The target is a NUDIX hydrolase from Clostridia.

Target sequence: MEYIDLYGADRQPLGQTILRGQPLPPDTYRLVVHVCLFNTQGEMLIQQRHTHKSIFPDLWDLSAGGQVSHGETSSVAAMRETAEELGLHLPIADMRPKLTIHFEDGFDDIYLLSTDITINDLRLQQEEVHAVRFADENTILQMIQEGRFIPYHEAYIRLLFTMRTKTGSFIR

Starting minibinder sequence: SLKELVKEFIKNIEGEGPQLENMAKQLLHALENPDEEDDDYASAIKFIIRFLIEKTEEIIKKGGKIPEEFKEEFKEELKK

In silico complex, binder last:
């Protein structure tokens, strides 16, 4: 039984909690995190959802992600989700997200990391993650077009790859 | 019902591309296999419905032949 913290539209904590999965009260928001891990060749580690899942069985998604639990910060949740789903212990808690995307129910904080991991470094959470692989931008975009990947906007995928090596929004 | 709406929608989007077709089938699967223990179930259903609405609008704008009524019926489902 897990609880989440509620936030206002300005992202200030409201001091209220609800049980994870329950409908949000009006004008309240939750935090979600996603982690994108890139190898030294600039490919993203992607994960496949387990076949037995009710929601999106067999679809591919970003490296890791989940909801922020009661009492943790966004960066701590990103570190926890990466450790839980992939068995990787990376120093994400000291980072700021590269991007934050607002959605209907809250704030999605996106962490981008480049590291020299290999598939052998992983210990997958078998009930949640069926498979992993590295994929370049064009492979992910093709998978989206084919319906094999969570259907993120193409521009969003391109932004993730562009920003893996950049800080800020300006060409320099 | 939402299941019957989705089944009829699938018939009307045949040939519109694997992205829309697969996502509509994903919604049907989730409705036929509800998981009240999955904390993300309700939000995922809403996500898929929003995707179907937006994709339908894109296809109609490009001259596609999806009945406009599906868009409005999905919008009504989001209000529930």
């Amino acid at each position: 039984m897990e609880y989440i913290d509620l936030y206002g539209a300005d992202r200030q904590p409201l001091g209220q909690t609800i049980l994870r999965g329950q409908p949000l009260p009006p004008d309240t928001y939750r935090l979600v995190v996603h982690v994108c891990l890139f190898n030294t060749q600039g490919e993203m580690l992607i994960q496949q959802r387990h076949t037995h899942k009710s929601i999106f069985p067999d679809l591919w998604d970003l490296s890791a992600g989940g909801q922020v639990s009661h009492g943790e910060t966004s960066s701590v949740a990103a570190m926890r989700e990466t450790a839980e789903e992939l068995g990787l212990h990376l120093p994400i808690a000291d980072m700021r997200p590269k991007l934050t995307i607002h959605f209907e129910d809250g704030f999605d904080d996106i962490y981008l990391l480049s590291t020299d991991i290999t598939i052998n470094d992983l210990r997958l959470q078998q009930e949640e993650v069926h498979a992993v692989r590295f994929a370049d931008e064009n492979t992910i975009l093709q998978m989206i077009q084919e319906g094999r990947f969570i259907p993120y906007h193409e521009a969003y995928i391109r932004l993730l790859f562009t920003m893996r090596t950049k800080t800020g929004s300006f060409i320099r | 019902s939402l299941k019957e709406l989705v089944k009829e929608f699938i018939k009307n989007i045949e040939g519109e591309g694997p992205q829309l077709e697969n996502m509509a089938k994903q919604l049907l699967h989730a409705l036929e296999n509800p998981d009240e223990e999955d904390d993300d179930y309700a939000s995922a259903i809403k996500f898929i419905i929003r995707f179907l609405i937006e994709k339908t609008e894109e296809i109609i704008k490009k001259g596609g032949k999806i009945p406009e009524e599906f868009k409005e019926e999905f919008k009504e489902e989001l209000k529930k």

All structures and binding outcomes described here are computed, and none has been measured.

The first trial changes binder loop residue Asp35 to Glu and is predicted to leave binding about the same. The longer side chain rests against target Ser54, which aspartate only grazes, but the starting design remains the parent.

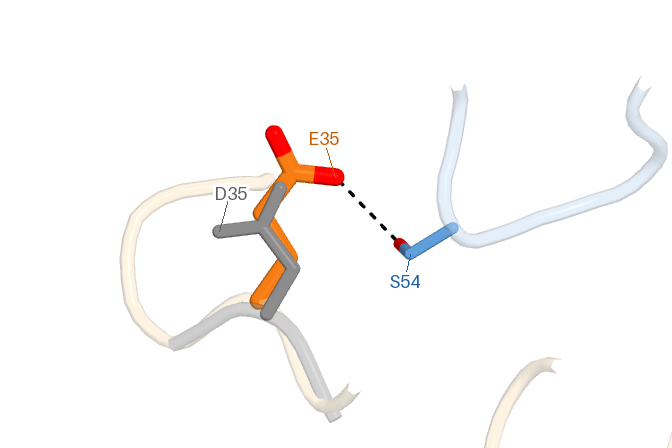
Asp35 to Glu beside target Ser54, with the old side chain gray, the new one orange and target residues blue. These views use one predicted model apiece and draw its polar contacts as dashes; a bond that most other predictions lack is treated as absent in the text.

Changing Ala44 to Ser in binder helix 3 has little predicted effect and is not kept. Both residues lie against target Ile55, and the hydroxyl apparently offers this hydrophobic neighbor nothing useful.

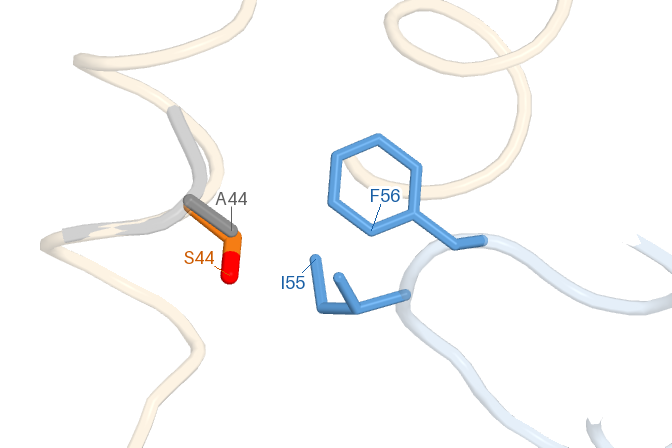
Ala44 to Ser, with target Ile55 and Phe56.

Met23 to Phe with Ala30 to Val, both in binder helix 2, is predicted to diminish binding. Phe23 adds target Leu59 to methionine's contacts with Phe56 and Pro151, while position 30 stays peripheral. Binder Gln26 loses its hydrogen bonds to the target backbone, perhaps displaced by the added bulk.

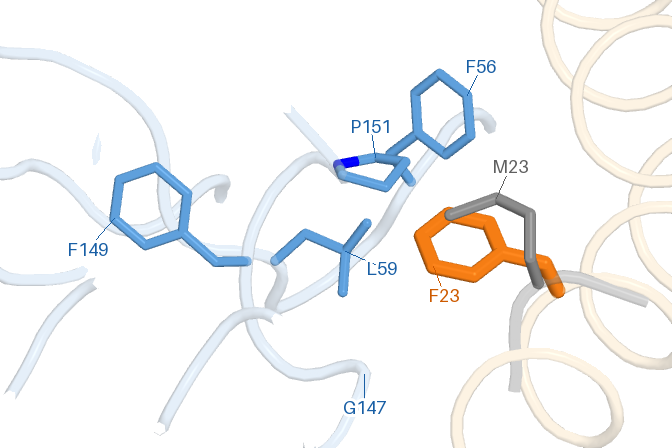
Met23 to Phe, with target Phe56, Leu59 and Pro151.

Glu16 to Ala in a binder loop, together with Ala44 to Gly, is predicted to boost binding. Position 16 has no steady target contact either way. Gly44 only brushes target Ile55 and Phe56, while binder Asp38 and Asp40 gain salt bridges to target Lys53 and Arg49, respectively. Removing the methyl group may let the helix settle closer, although neither substitution is tested alone. Both enter the parent.

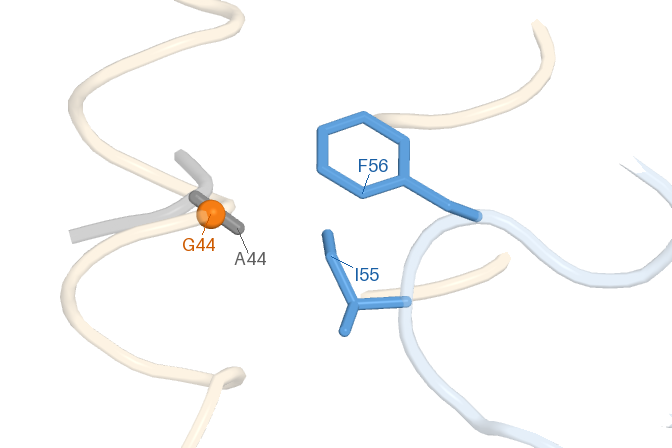
Ala44 to Gly, with target Ile55 and Phe56.

In binder helix 3, Ile48 to Leu is predicted to stabilize the complex and is carried forward. Both isomers contact target Phe56, but their different branching may adjust how the helices sit. Binder Arg50 gains a salt bridge to target Glu104, and binder Met23 moves from target Phe56 to Leu59 and Gly147.

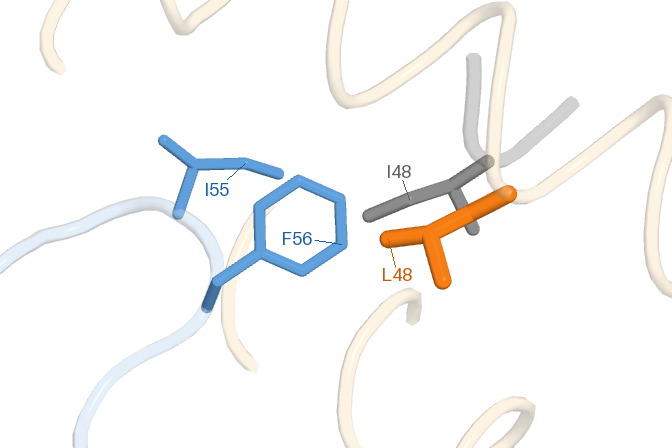
Ile48 to Leu, with target Ile55 and Phe56.

The next trial pairs Phe9 to Tyr in binder helix 1 with Asp40 to Glu in helix 3, and is predicted to boost binding. Neither residue at position 9 steadily contacts the target. Glu40 retains the salt bridge to target Arg49, possibly at a more comfortable reach, and binder Gln19 gains contact with target Gly147. The parent takes both substitutions, whose separate contributions are unknown.

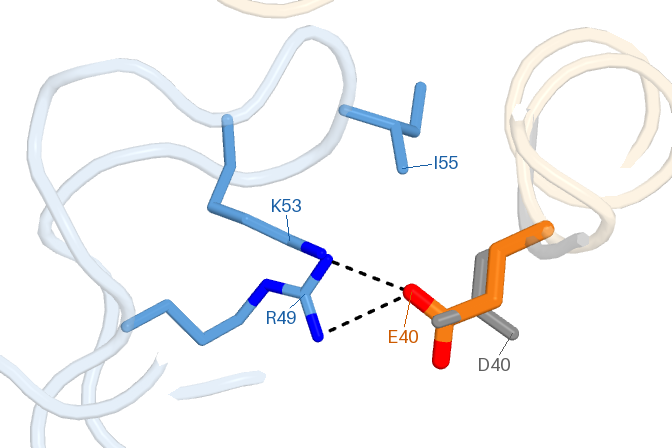
Asp40 to Glu, with target Arg49, Lys53 and Ile55.

With Ala30 to Gly and the binder loop substitution Asp39 to Glu, predicted binding is essentially unchanged, and the parent stands. Position 30 remains marginal. Glu39 preserves the salt bridge to target Arg20 and the hydrogen bond to target Gln67, suggesting that either acid serves.

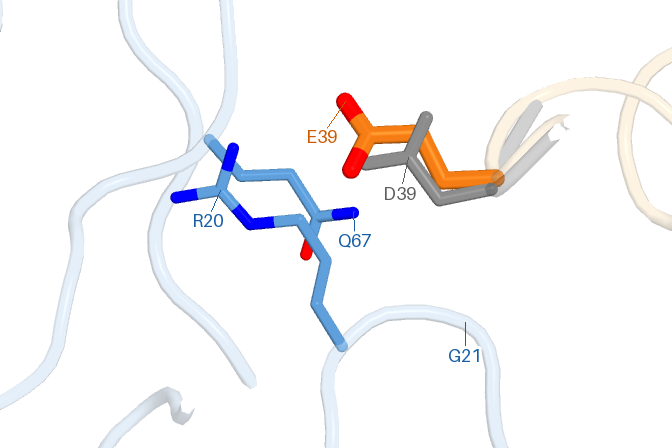
Asp39 to Glu, with target Arg20, Gly21 and Gln67.

Gln26 to Phe in binder helix 2 and Arg50 to Asn in helix 3 are together predicted to destabilize the complex. The ring lies against target Phe56, Pro57 and Leu59 but cannot reproduce glutamine's hydrogen bonds to the backbone of the first two. Neutral Asn50 gives up the salt bridge to target Glu104. Either loss could matter.

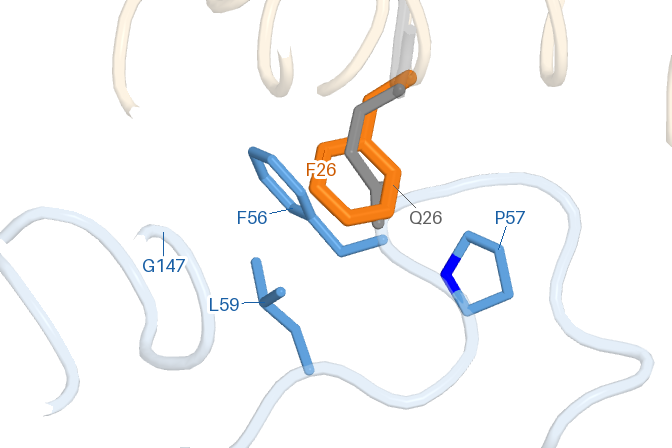
Gln26 to Phe, with target Phe56, Pro57 and Leu59.

Combining Gly44 to Ile with Leu48 to Met is predicted to diminish binding sharply. Met48 still meets target Phe56, while Ile44 presses against target Ile55 and Phe56, which glycine scarcely reaches. Binder Gln19 and Met23 both lose target Gly147, so the new bulk may shift the binder.

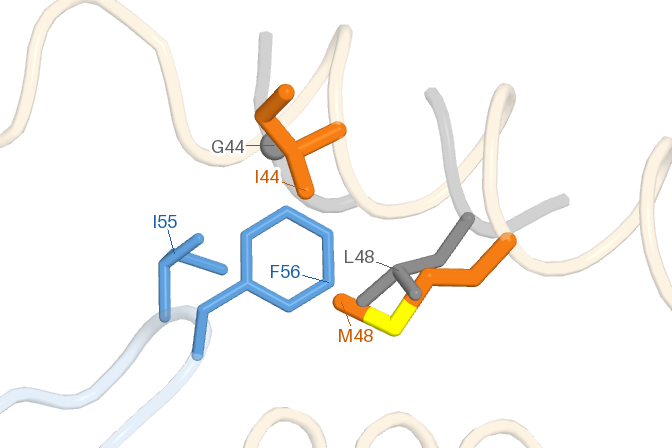
Gly44 to Ile and Leu48 to Met, with target Ile55 and Phe56.

On its own, Leu48 to Phe is predicted to destabilize the complex. The ring reaches target Ile55 as well as Phe56, but binder Gln19 and Met23 again leave target Gly147, and Met23 also leaves target Leu59. Extra local contact seems to come at the expense of helix 2.

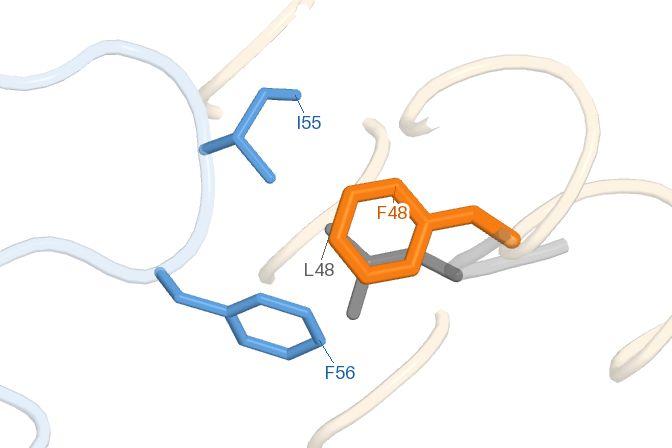
Leu48 to Phe, with target Ile55 and Phe56.

A trial of Asp39 to Ser with Gly44 to Gln is predicted to destabilize the complex severely. Serine keeps the hydrogen bond to target Gln67 but lacks the charge to pair with target Arg20. Gln44 puts a long polar side chain against hydrophobic target Ile55 and Phe56, and binder Glu40 switches from target Arg49 to Arg30. Lost charge and crowding may both contribute.

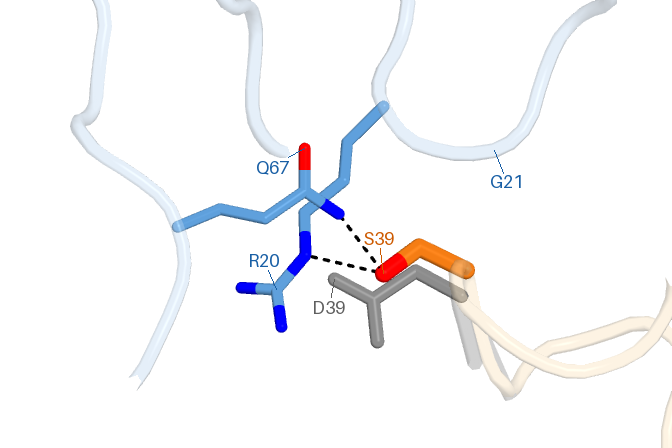
Asp39 to Ser, with target Arg20, Gly21 and Gln67.

Pro18 to Glu in binder helix 2, made alongside Phe51 to Met in helix 3, is predicted to diminish binding. Glu18 loses proline's contact with target Glu146, perhaps through charge repulsion, and binder Gln19 loses its hydrogen bond to the backbone of target Ile144. Met51 still touches target Pro151, though without an aromatic face to set against it.

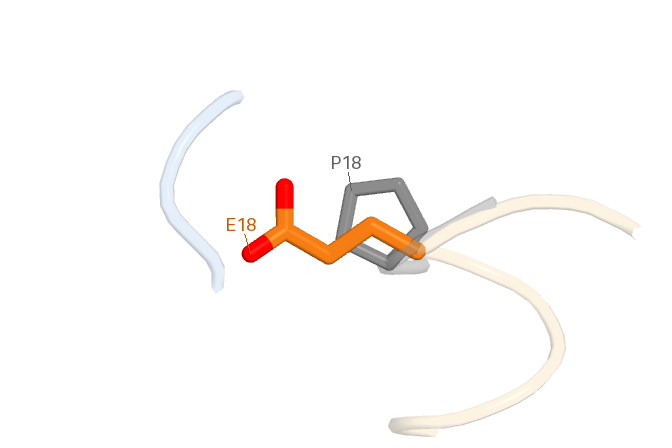
Pro18 to Glu, with the old binder laid onto the new pose and no target residue near enough to draw.

The single substitution Gly44 to Leu is predicted to diminish binding greatly. Leucine gains firm contact with target Ile55 and Phe56, yet binder Glu40 loses its salt bridge to target Arg49, and binder Gln26 its hydrogen bond to the Phe56 backbone. A large side chain here probably acts as a wedge, even when its hydrophobicity matches the surface.

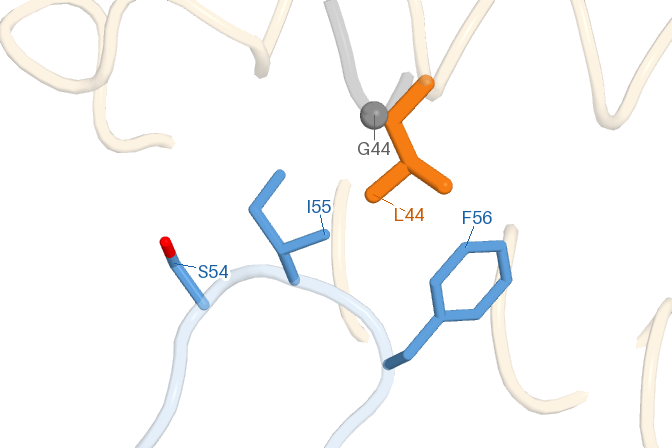
Gly44 to Leu, with target Ser54, Ile55 and Phe56.

Together, Pro18 to Tyr and Asp39 to His are predicted to destabilize the complex. Tyrosine maintains contact with target Glu146. Histidine, which is mostly neutral, replaces the salt bridge to target Arg20 with a hydrogen bond and no longer bonds to target Gln67. That exchange is a plausible cause, but tyrosine may share responsibility.

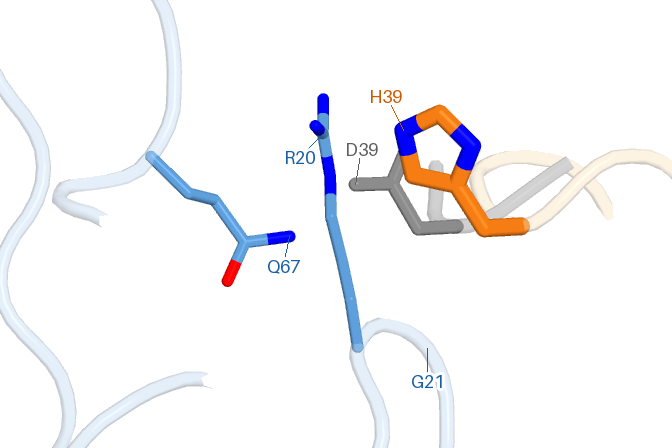
Asp39 to His, with target Arg20, Gly21 and Gln67.

Pairing Gly44 to Ser with Leu48 to Phe is predicted to diminish binding steeply. Both new side chains meet target Ile55, and binder Gln19 and Met23 lose target Gly147. The decline exceeds that of Phe48 alone, suggesting that even serine is too large in this setting, although it matches alanine in the starting design.

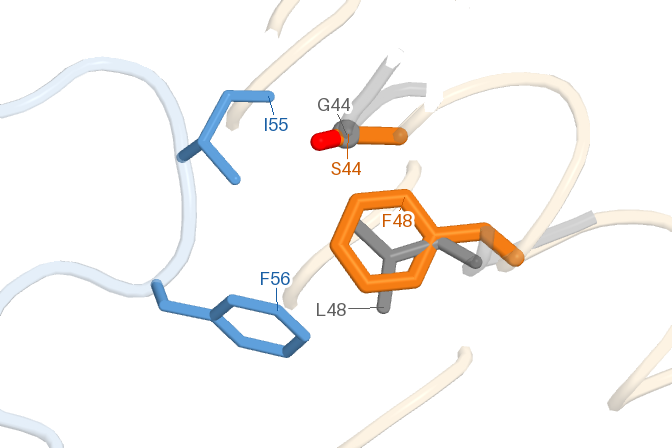
Leu48 to Phe and Gly44 to Ser, with target Ile55 and Phe56.

In binder helix 2, Pro18 to Ile with Gln26 to Asn is predicted to destabilize the complex. Ile18 only skims target Gln145 and Glu146. Asn26 still touches target Phe56 but loses target Leu59 and the backbone hydrogen bonds, presumably because its amide sits one methylene short. The two effects cannot be separated.

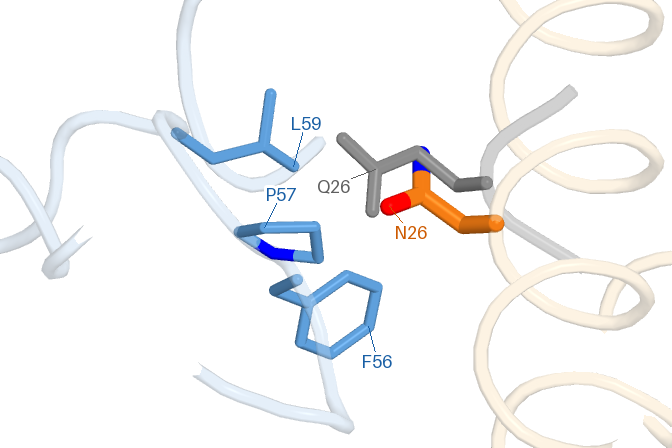
Gln26 to Asn, with target Phe56, Pro57 and Leu59.

Gln19 to Asn in binder helix 2, combined with Leu48 to Gln, is predicted to diminish binding. Asn19 keeps the hydrogen bond to target Ile144 but loses contact with target Gly147. Gln48 remains against target Phe56, where a polar amide is probably a poorer partner than leucine.

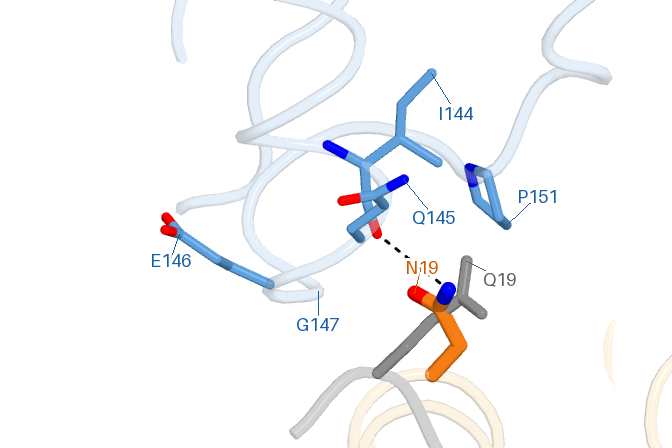
Gln19 to Asn, with target Ile144, Glu146 and Gly147.

Changing Ala30 to Tyr in binder helix 2 and Tyr41 to Leu in helix 3 is predicted to destabilize the complex greatly. In the parent, Ala30 lies just within reach of target Ser54 and Ile55, and Tyr41 rests on Ser54. The variant cannot be placed reliably on the target, so its contacts offer no explanation.

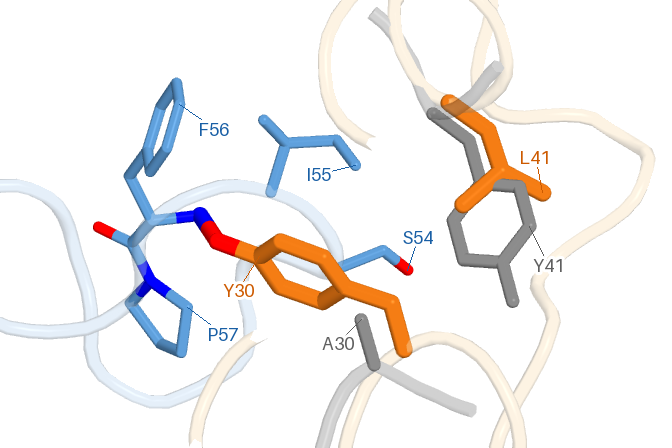
Ala30 to Tyr and Tyr41 to Leu, with target Ser54, Ile55, Phe56 and Pro57.

The best design is the parent formed in the sixth trial, carrying Phe9 to Tyr, Glu16 to Ala, Asp40 to Glu, Ala44 to Gly and Ile48 to Leu. This set is predicted to boost binding greatly over the start, with a confidently modelled interface.

Final sequence: SLKELVKEYIKNIEGAGPQLENMAKQLLHALENPDEEDDEYASGIKFLIRFLIEKTEEIIKKGGKIPEEFKEEFKEELKK

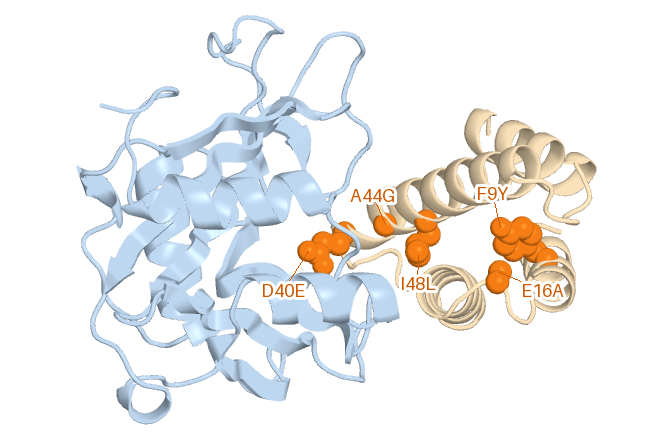
The final complex, with the target pale blue, the binder pale orange and side chains that differ from the start as orange spheres.

The predictions favor a binder that covers target Phe56, Leu59 and Pro151 with hydrophobic side chains, here Met23, Phe47, Leu48 and Phe51. At position 48, leucine fares better than isoleucine or phenylalanine. Around this patch, they favor glutamines at binder positions 19 and 26 to hydrogen bond with the target backbone, and proline at 18 against target Glu146. Complementary charges complete the interface, with acids at binder positions 39 and 40 facing target Arg20 and Arg49, and binder Arg50 facing target Glu104.

Opposite target Ile55 and Phe56, the predictions favor glycine at binder position 44, and bulk there is the clearest thing to avoid. Paired substitutions also argue, less directly, against shortening the glutamines or neutralizing positions 39 and 50. On this target, a larger side chain that adds contacts can still diminish predicted binding when interactions elsewhere are lost.